# Interface mutations in a minibinder designed against a mycobacterial carbonic anhydrase

The target was a carbonic anhydrase from Mycobacteriaceae, or possibly one domain of it.

Target sequence: MNSFLATDTTAHPDALYLTCSDWPVGPPAATGALCTIRNVGNLVPTDPAEGSVDAALDFALNELRVRSIVVCGHSGCGAMAALLSESIDAPTSPVGRWLDNARDTLVAYRDHHLARVGAAASGFSQADQLAVVNVVIQVERLVRHPILVAAAVSGRLRVAGTFYSTDTGCLHEVSANGIPAPGPL

Starting binder sequence: SGARWVKLTLQEVLALLSRLKRSDAFKELNRLFTELFRAQQAGEPDSEIIRILRQLAKVFRDEAEEKGSEYAARAYELVEKLIRFYEAR

Co-folded model of the target and the binder:
């Protein structure tokens, strides 16, 4: 038996990453196992019947004892491009029904959320502006999530957002206001 | 360069904008900034950039006068400098 694999499977990850099906998760830290959820658009579902994400959150928090959950958005996301162009299949398709979970993201984008303004200032495309707004919205859902809220309020659990842009070649931290502007002049 | 100066000046104005989240003008300012950045990305003529900057200047000036906001007053001054820059080139 390869002891490397056995060692990795017994390590406790420190974070859960919510990532997009389009984008590979980065390599694990030297001592930490990588715990991930991958779905179309890195979304937190609003429908309680969608139990897969809830189960992963519960397991990460209560069994693995992770100290952080990170929503990871990325440039060139097909789900965000589809939402923006309204090119997805009719609402009856599985992807179309799934992307209903991004409705608040699209509303916030159309309402010129400050995270959109900041992404626009950084030169991001409209689809990437939407993707940055989405990270903000999904983080907000996690902070208020019934499974997580007590741990988040107490500070035991951090919920954070990131956005990777191939145009800048950078991983950006995403706050409630989106990607921070560079420092003052 | 002038392009770097414009970028840095707009970044300072956006920092000041974040201090106005409680203002009734906040949503309109956000809309005008997304229009400005779209116009810049599209390479629209300086006259269109100036038109949007003048709208921003008016909203910041009105905010400064109505609320006595030093943040809005400073943003107004910077936007006026941007307008003069585009008018001179």
């Amino acid at each position: 038996m390869n002891s490397f694999l056995a060692t990795d499977t017994t390590a406790h990850p420190d974070a859960l990453y919510l990532t997009c099906s389009d984008w590979p998760v980065g390599p694990p830290a030297a001592t930490g196992a990588l715990c991930t959820i991958r779905n179309v658009g890195n979304l937190v579902p609003t429908d309680p019947a969608e139990g897969s994400v809830d189960a992963a959150l519960d397991f990460a928090l209560n069994e693995l004892r992770v100290r952080s959950i990170v929503v990871c958005g990325h440039s060139g996301c097909g789900a965000m491009a589809a939402l923006l162009s309204e090119s997805i299949d009719a609402p009856t398709s599985p992807v179309g029904r799934w992307l209903d979970n991004a409705r608040d993201t699209l509303v916030a984008y159309r309402d010129h959320h400050l995270a959109r303004v900041g992404a626009a200032a950084s030169g991001f495309s409209q689809a990437d502006q939407l993707a940055v707004v989405n990270v903000v919205i999904q983080v907000e859902r996690l902070v208020r999530h019934p499974i997580l809220v007590a741990a988040a309020v107490s500070g035991r659990l951090r919920v954070a957002g990131t956005f990777y842009s191939t145009d800048t070649g950078c991983l950006h931290e995403v706050s409630a206001n989106g990607i921070p502007a560079p420092g003052p002049l | 360069s002038g392009a770097r100066w414009v970028k840095l000046t707009l970044q300072e104005v956006l920092a000041l904008l974040s201090r106005l989240k409680r203002s009734d003008a906040f949503k309109e300012l956000n809309r005008l900034f997304t229009e400005l950045f779209r116009a810049q990305q599209a390479g629209e003529p300086d006259s269109e950039i100036i038109r949007i900057l003048r709208q921003l200047a008016k909203v910041f000036r009105d905010e400064a006068e109505e609320k006595g906001s030093e943040y809005a007053a400073r943003a107004y001054e910077l936007v006026e400098k941007l307008i003069r820059f585009y008018e001179a080139r």

All structures and binding changes were computed rather than measured, the changes reflecting how a model judged each mutant's predicted interface.

## F37Q

F37Q was predicted to bind far more weakly than the starting design, which served as the parent. F37, in the binder's second helix, had rested against target A120 and A121, whereas the mutant could not be placed reliably on the target. A polar amide was probably a poor substitute for a broad ring covering these small, nonpolar side chains.

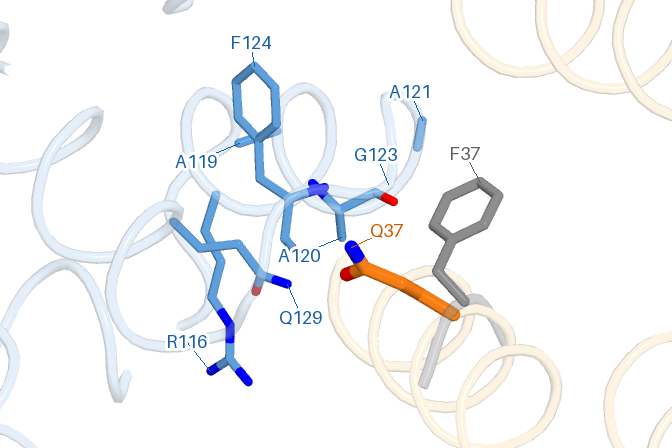
F37Q overlaid on the parent near target A120 and A121, with the old side chain gray, the new one orange and target residues blue. The close-ups each come from a single predicted structure, whose polar contacts are dashed; only those that persist from model to model count as bonds in the text.

## F37S/R38K

The second-helix pair F37S/R38K was predicted to be severely damaging. Binder R38 had no lasting target contact, while serine removed the ring covering target A120 and A121. That loss was the likelier cause, although the mutations were not separated and the mutant's binding mode was uncertain.

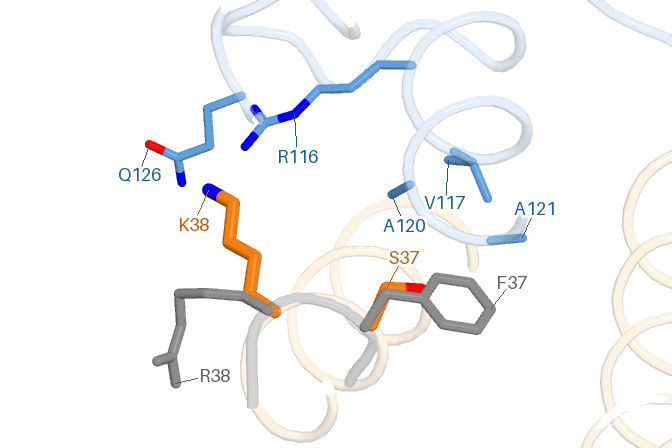
F37S/R38K overlaid on the parent near target R116, A120, A121 and Q126.

## Q11A/K21S

Combining Q11A/K21S was predicted to destabilize the complex greatly. In the parent, first-helix Q11 had grazed target P182, and K21 in the following loop had hydrogen-bonded to target N177. The shorter replacements may have fallen out of reach of these partners, but no dependable structure emerged to show it.

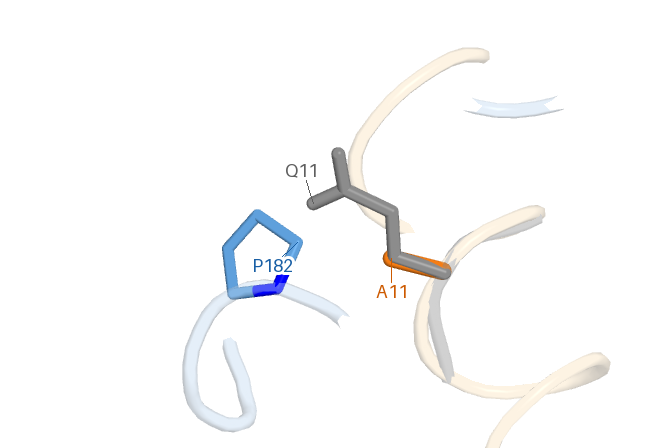
Q11A overlaid on the parent beside target P182.

## Q41M

Much weaker binding was predicted for Q41M, in the binder's second helix. The glutamine had only brushed target A120, G123 and F124, and the mutant's placement was unresolved. Such light contacts did not explain so large a loss, though the amide may have suited the target loop by offering hydrogen bonds that methionine could not match.

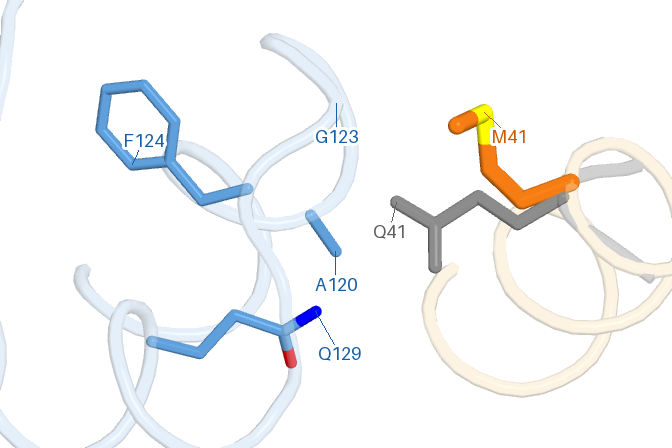
Q41M overlaid on the parent near target A120, G123, F124 and Q129.

## R31K/F37I

R31K/F37I was predicted to bind far more weakly than the parent. These second-helix residues had lain against target H112 (binder R31) and target A120 and A121 (binder F37). Although the mutations preserved positive charge and hydrophobicity, respectively, they left no well-defined complex. Side-chain shape therefore seemed to matter at one or both positions.

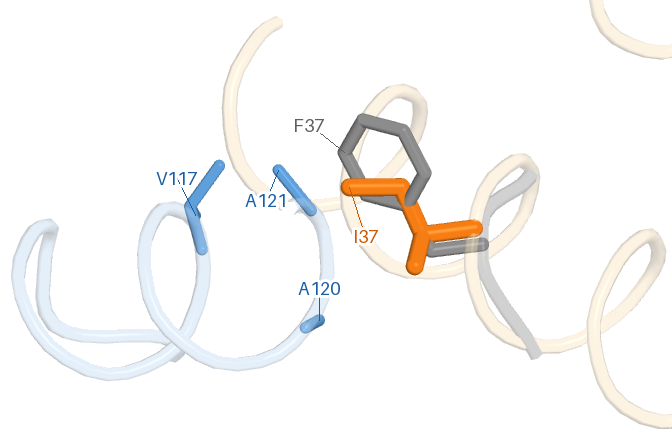
F37I overlaid on the parent near target V117, A120 and A121.

## L8Y/Q41F

The L8Y/Q41F mutations were predicted to be highly damaging. Binder L8, in the first helix, had no persistent partner, and Q41 sat at the edge of target A120, G123 and F124. A rigid ring may have fitted poorly beside that loop, but the mutant's orientation was uncertain and the tyrosine could also have contributed.

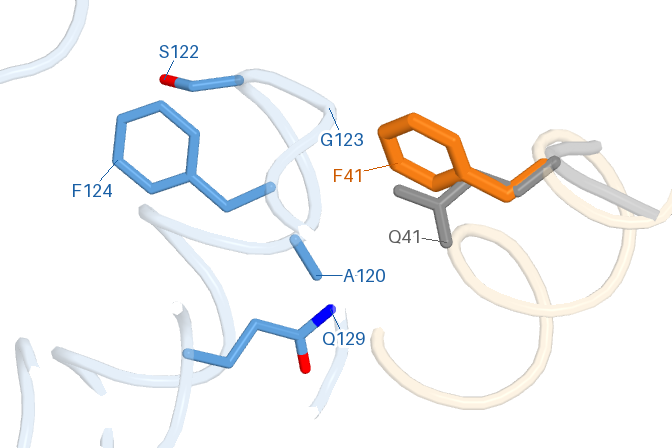
Q41F overlaid on the parent near target A120, G123 and F124.

## T34I/Q41Y

Strong destabilization was predicted for T34I/Q41Y. Binder T34, in the second helix, had hydrogen-bonded to target H112 while nestling against H112, R116 and V117. Isoleucine lacks the hydroxyl needed for that bond. However, the mutant had no reliable bound structure, and replacing Q41 alone had already been costly, so the loss could not be assigned to T34I.

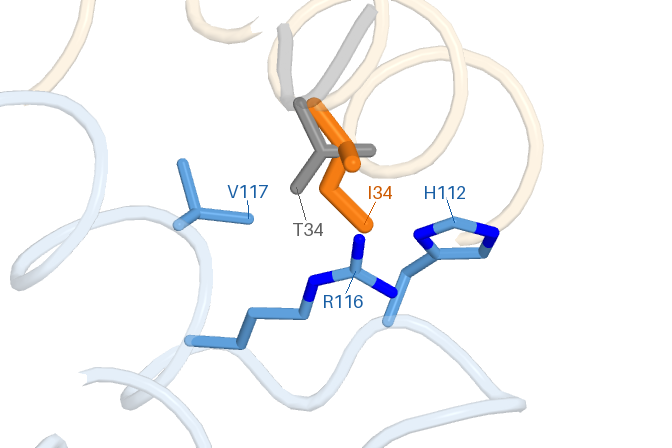
T34I overlaid on the parent among target H112, R116 and V117.

## K27H/R38N

With K27H/R38N in its second helix, the binder was predicted to bind more weakly. H27 retained the lysine's contact with target D111 and added a hydrogen bond to its backbone. N38 bonded to target Q129, where the arginine had lacked a stable partner. These gains did not explain the decline, and showed that extra hydrogen bonds need not improve a design.

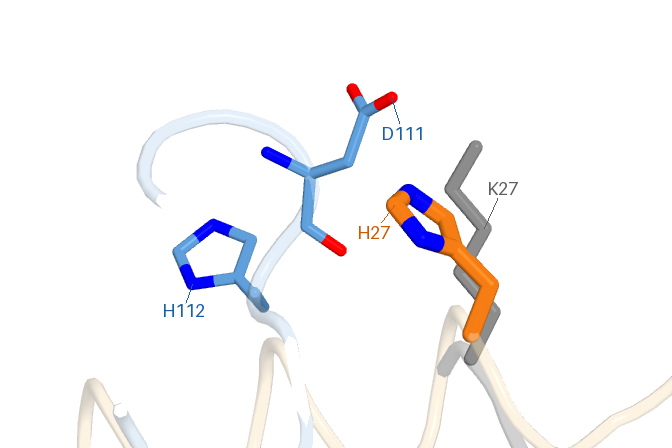
K27H beside target D111 and H112.

## L8E/N30L

L8E/N30L was predicted to destabilize the complex severely. Binder N30, in the second helix, had hydrogen-bonded to the backbone of target H112 and leaned on H112 and V117, while L8 had no regular contact. Leucine could not supply that bond, a plausible reason for the loss. The mutant's position was uncertain, however, and the new charge at binder position 8 may also have mattered.

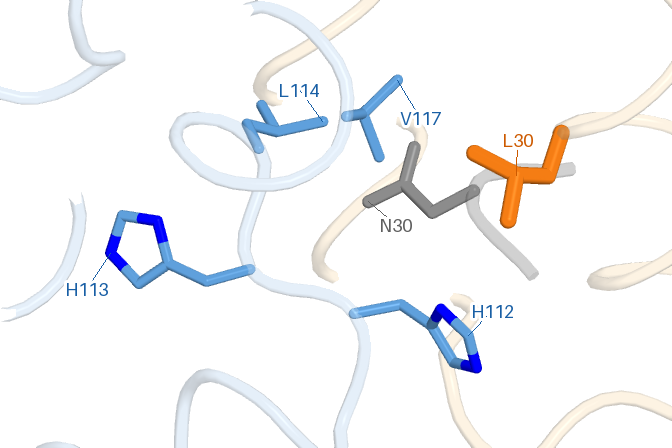
N30L near target H112, H113, L114 and V117.

## L17F

The first-helix mutant L17F was predicted to bind much more weakly. Binder L17 had made a nonpolar contact with target L114, and no trustworthy arrangement was obtained with phenylalanine. Since both side chains are hydrophobic, the larger, flatter ring was probably the wrong shape for the available space.

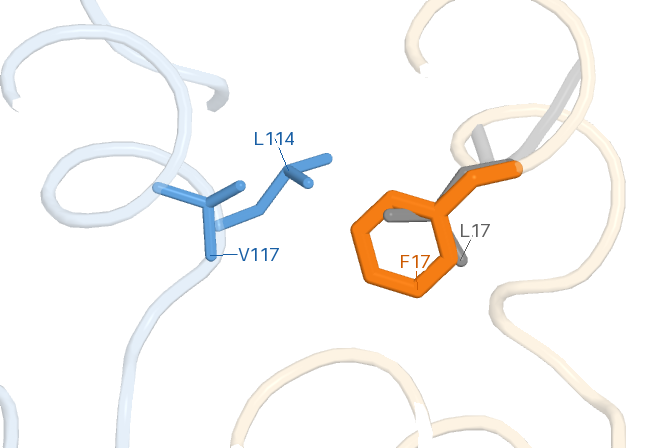
L17F overlaid on the parent near target L114 and V117.

## E12Y

E12Y, in the binder's first helix, was predicted to be very damaging. The glutamate had made no sustained contact with the target, and the mutant could not be positioned with confidence. The contacts offered no explanation for this result.

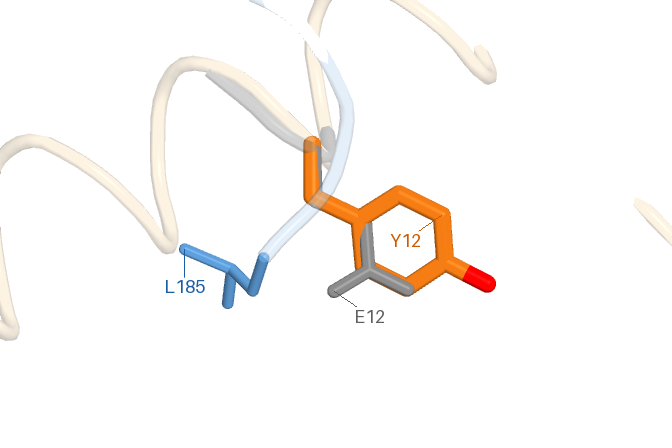
E12Y overlaid on the parent near target L185.

## T9F/L14I

Weaker binding was predicted for the first-helix pair T9F/L14I, so the starting design remained the parent. Binder T9 had no consistent partner, and L14 only skimmed target V117 and A121. With the mutant's binding mode unresolved, the effect of the added ring could not be distinguished from that of the altered branching.

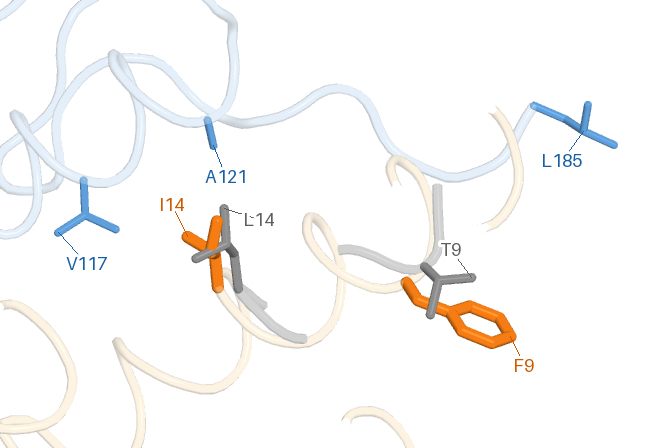
T9F/L14I with target V117, A121 and L185.

## L14V

L14V was predicted to bind more tightly and became the new parent. Valine settled against target V117 and A121, which leucine had met only lightly. Binder K7 gained contact with target S122, and binder Q11 both met target A121 and hydrogen-bonded to its backbone, while binder K27 lost target D111. The smaller side chain may have let the first helix sit closer. Isoleucine shares valine's branching but is larger, consistent with size being the useful difference.

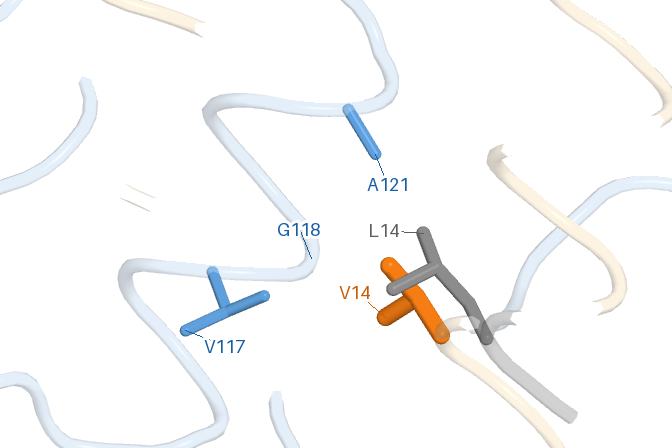
L14V facing target V117, G118 and A121.

## Q11R

Added to the L14V parent, Q11R was predicted to destabilize the complex and was not retained. Arginine still lay against target A121 and P182, but the hydrogen bond to the A121 backbone disappeared, as did the contact between binder K7 and target S122. The longer, charged side chain may have disturbed the seating of the first helix.

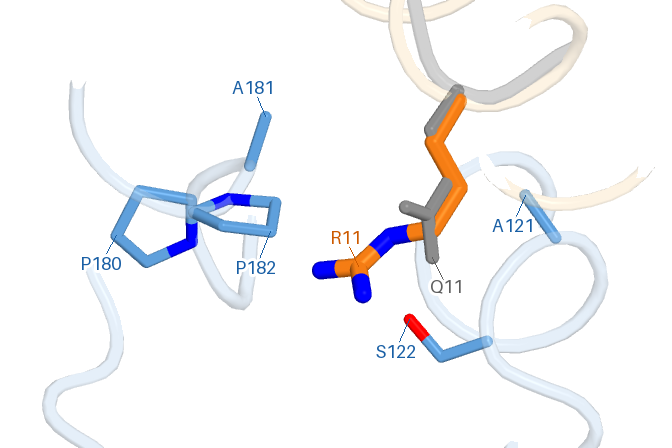
Q11R near target A121, S122 and P182.

## K7A

The K7A mutant was predicted to bind far more weakly than the parent. Binder K7 had reached from the first helix to target S122, and its truncation left the complex poorly defined. Alanine was presumably too short to maintain this contact, which may have helped secure that end of the helix.

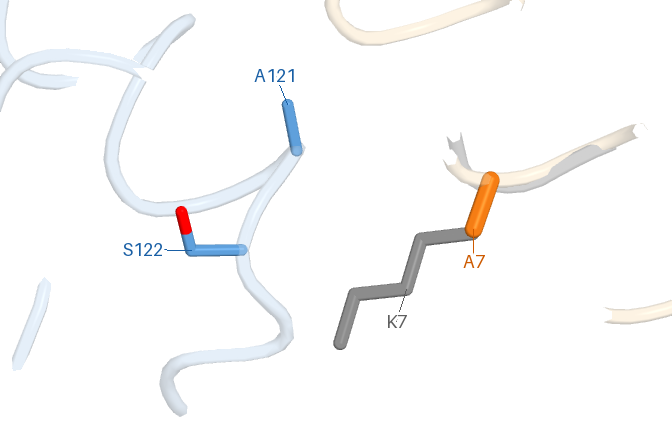
K7A overlaid on the parent near target A121 and S122.

## L8R/L56I

L8R/L56I was predicted to be advantageous, and both mutations were carried forward. Binder R8 lay against target L185, which leucine had scarcely reached in this parent, while position 56 in the third helix had no lasting target contact before or after. The hydrogen bond to target N177 passed from binder K21 to R22. Arginine's longer reach may have helped, though an effect of I56 within the binder could not be excluded.

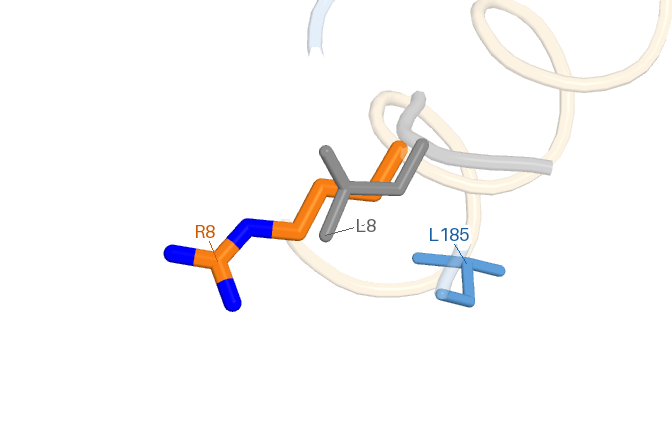
L8R beside target L185.

## V13T/R38D

The V13T/R38D pair was predicted to stabilize the complex further and was kept. Binder R38 had made only glancing contact with target Q126, whereas D38 hydrogen-bonded to it and formed a salt bridge with target R116. Replacing a positive charge with a negative one near that arginine was the likeliest benefit, although it was not tested alone. First-helix position 13 remained without a stable partner, and binder Q11 lost its bond to the target A121 backbone, suggesting that this bond was dispensable.

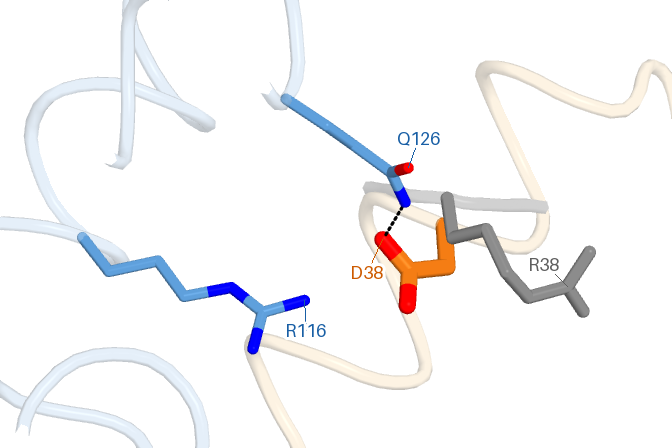
R38D with target R116 and Q126.

## V13T/L14V/R38D with L8R/L56I

The best design of the series combined L8R/V13T/L14V/R38D/L56I. It was predicted to bind far more tightly than the starting design, and its interface was modelled with confidence.

Final binder sequence: SGARWVKRTLQETVALLSRLKRSDAFKELNRLFTELFDAQQAGEPDSEIIRILRQIAKVFRDEAEEKGSEYAARAYELVEKLIRFYEAR

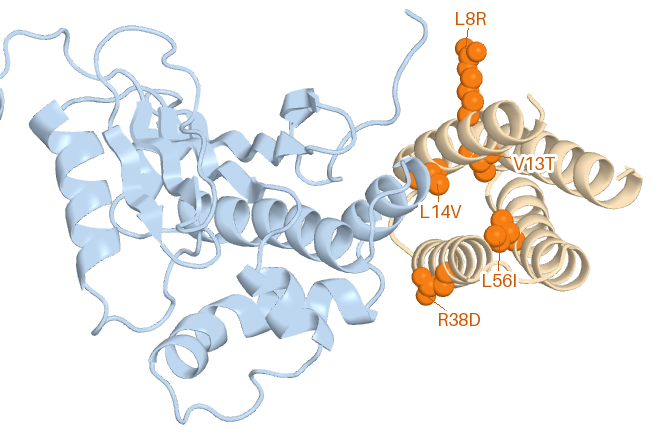
The whole final complex, with the target pale blue, the binder pale orange and side chains that differ from the start shown as orange spheres.

## What the predictions favored

The predictions favored a binder that laid two helices over the target's nonpolar L114, V117, A120 and A121. In the final model, binder L17 and F26 covered target L114, binder V14 and F33 met target V117, and binder F37 spanned the two alanines. Size and shape appeared to matter as much as hydrophobicity, with valine preferred to leucine at position 14, leucine to phenylalanine at 17, and phenylalanine best retained at 37. F26 and F33 were never varied, so their roles rested on the structures alone.

Polar contacts surrounded this patch. Binder N30 and T34 hydrogen-bonded to target H112, with binder R31 alongside, and the short, acidic D38 paired with target R116 and Q126. Binder K7 and Q11 bonded to target S122, binder Q41 to the backbone of target F124, and binder R22 to target N177. Arginine at binder position 8 belonged to a favorable pair, but its contact with target L185 was not among those in the final model.

The predictions argued against shortening binder K7, placing arginine at 11, introducing the aromatic side chains tested at 12 and 17, or giving up the ring at 37 or the amide at 41. Nonpolar replacements for N30 and T34 also appeared unfavorable, although that evidence came only from double mutants. Overall, they favored closely fitting nonpolar side chains at the center, hydrogen-bonding groups facing the target's loops, and a negative charge opposite target R116.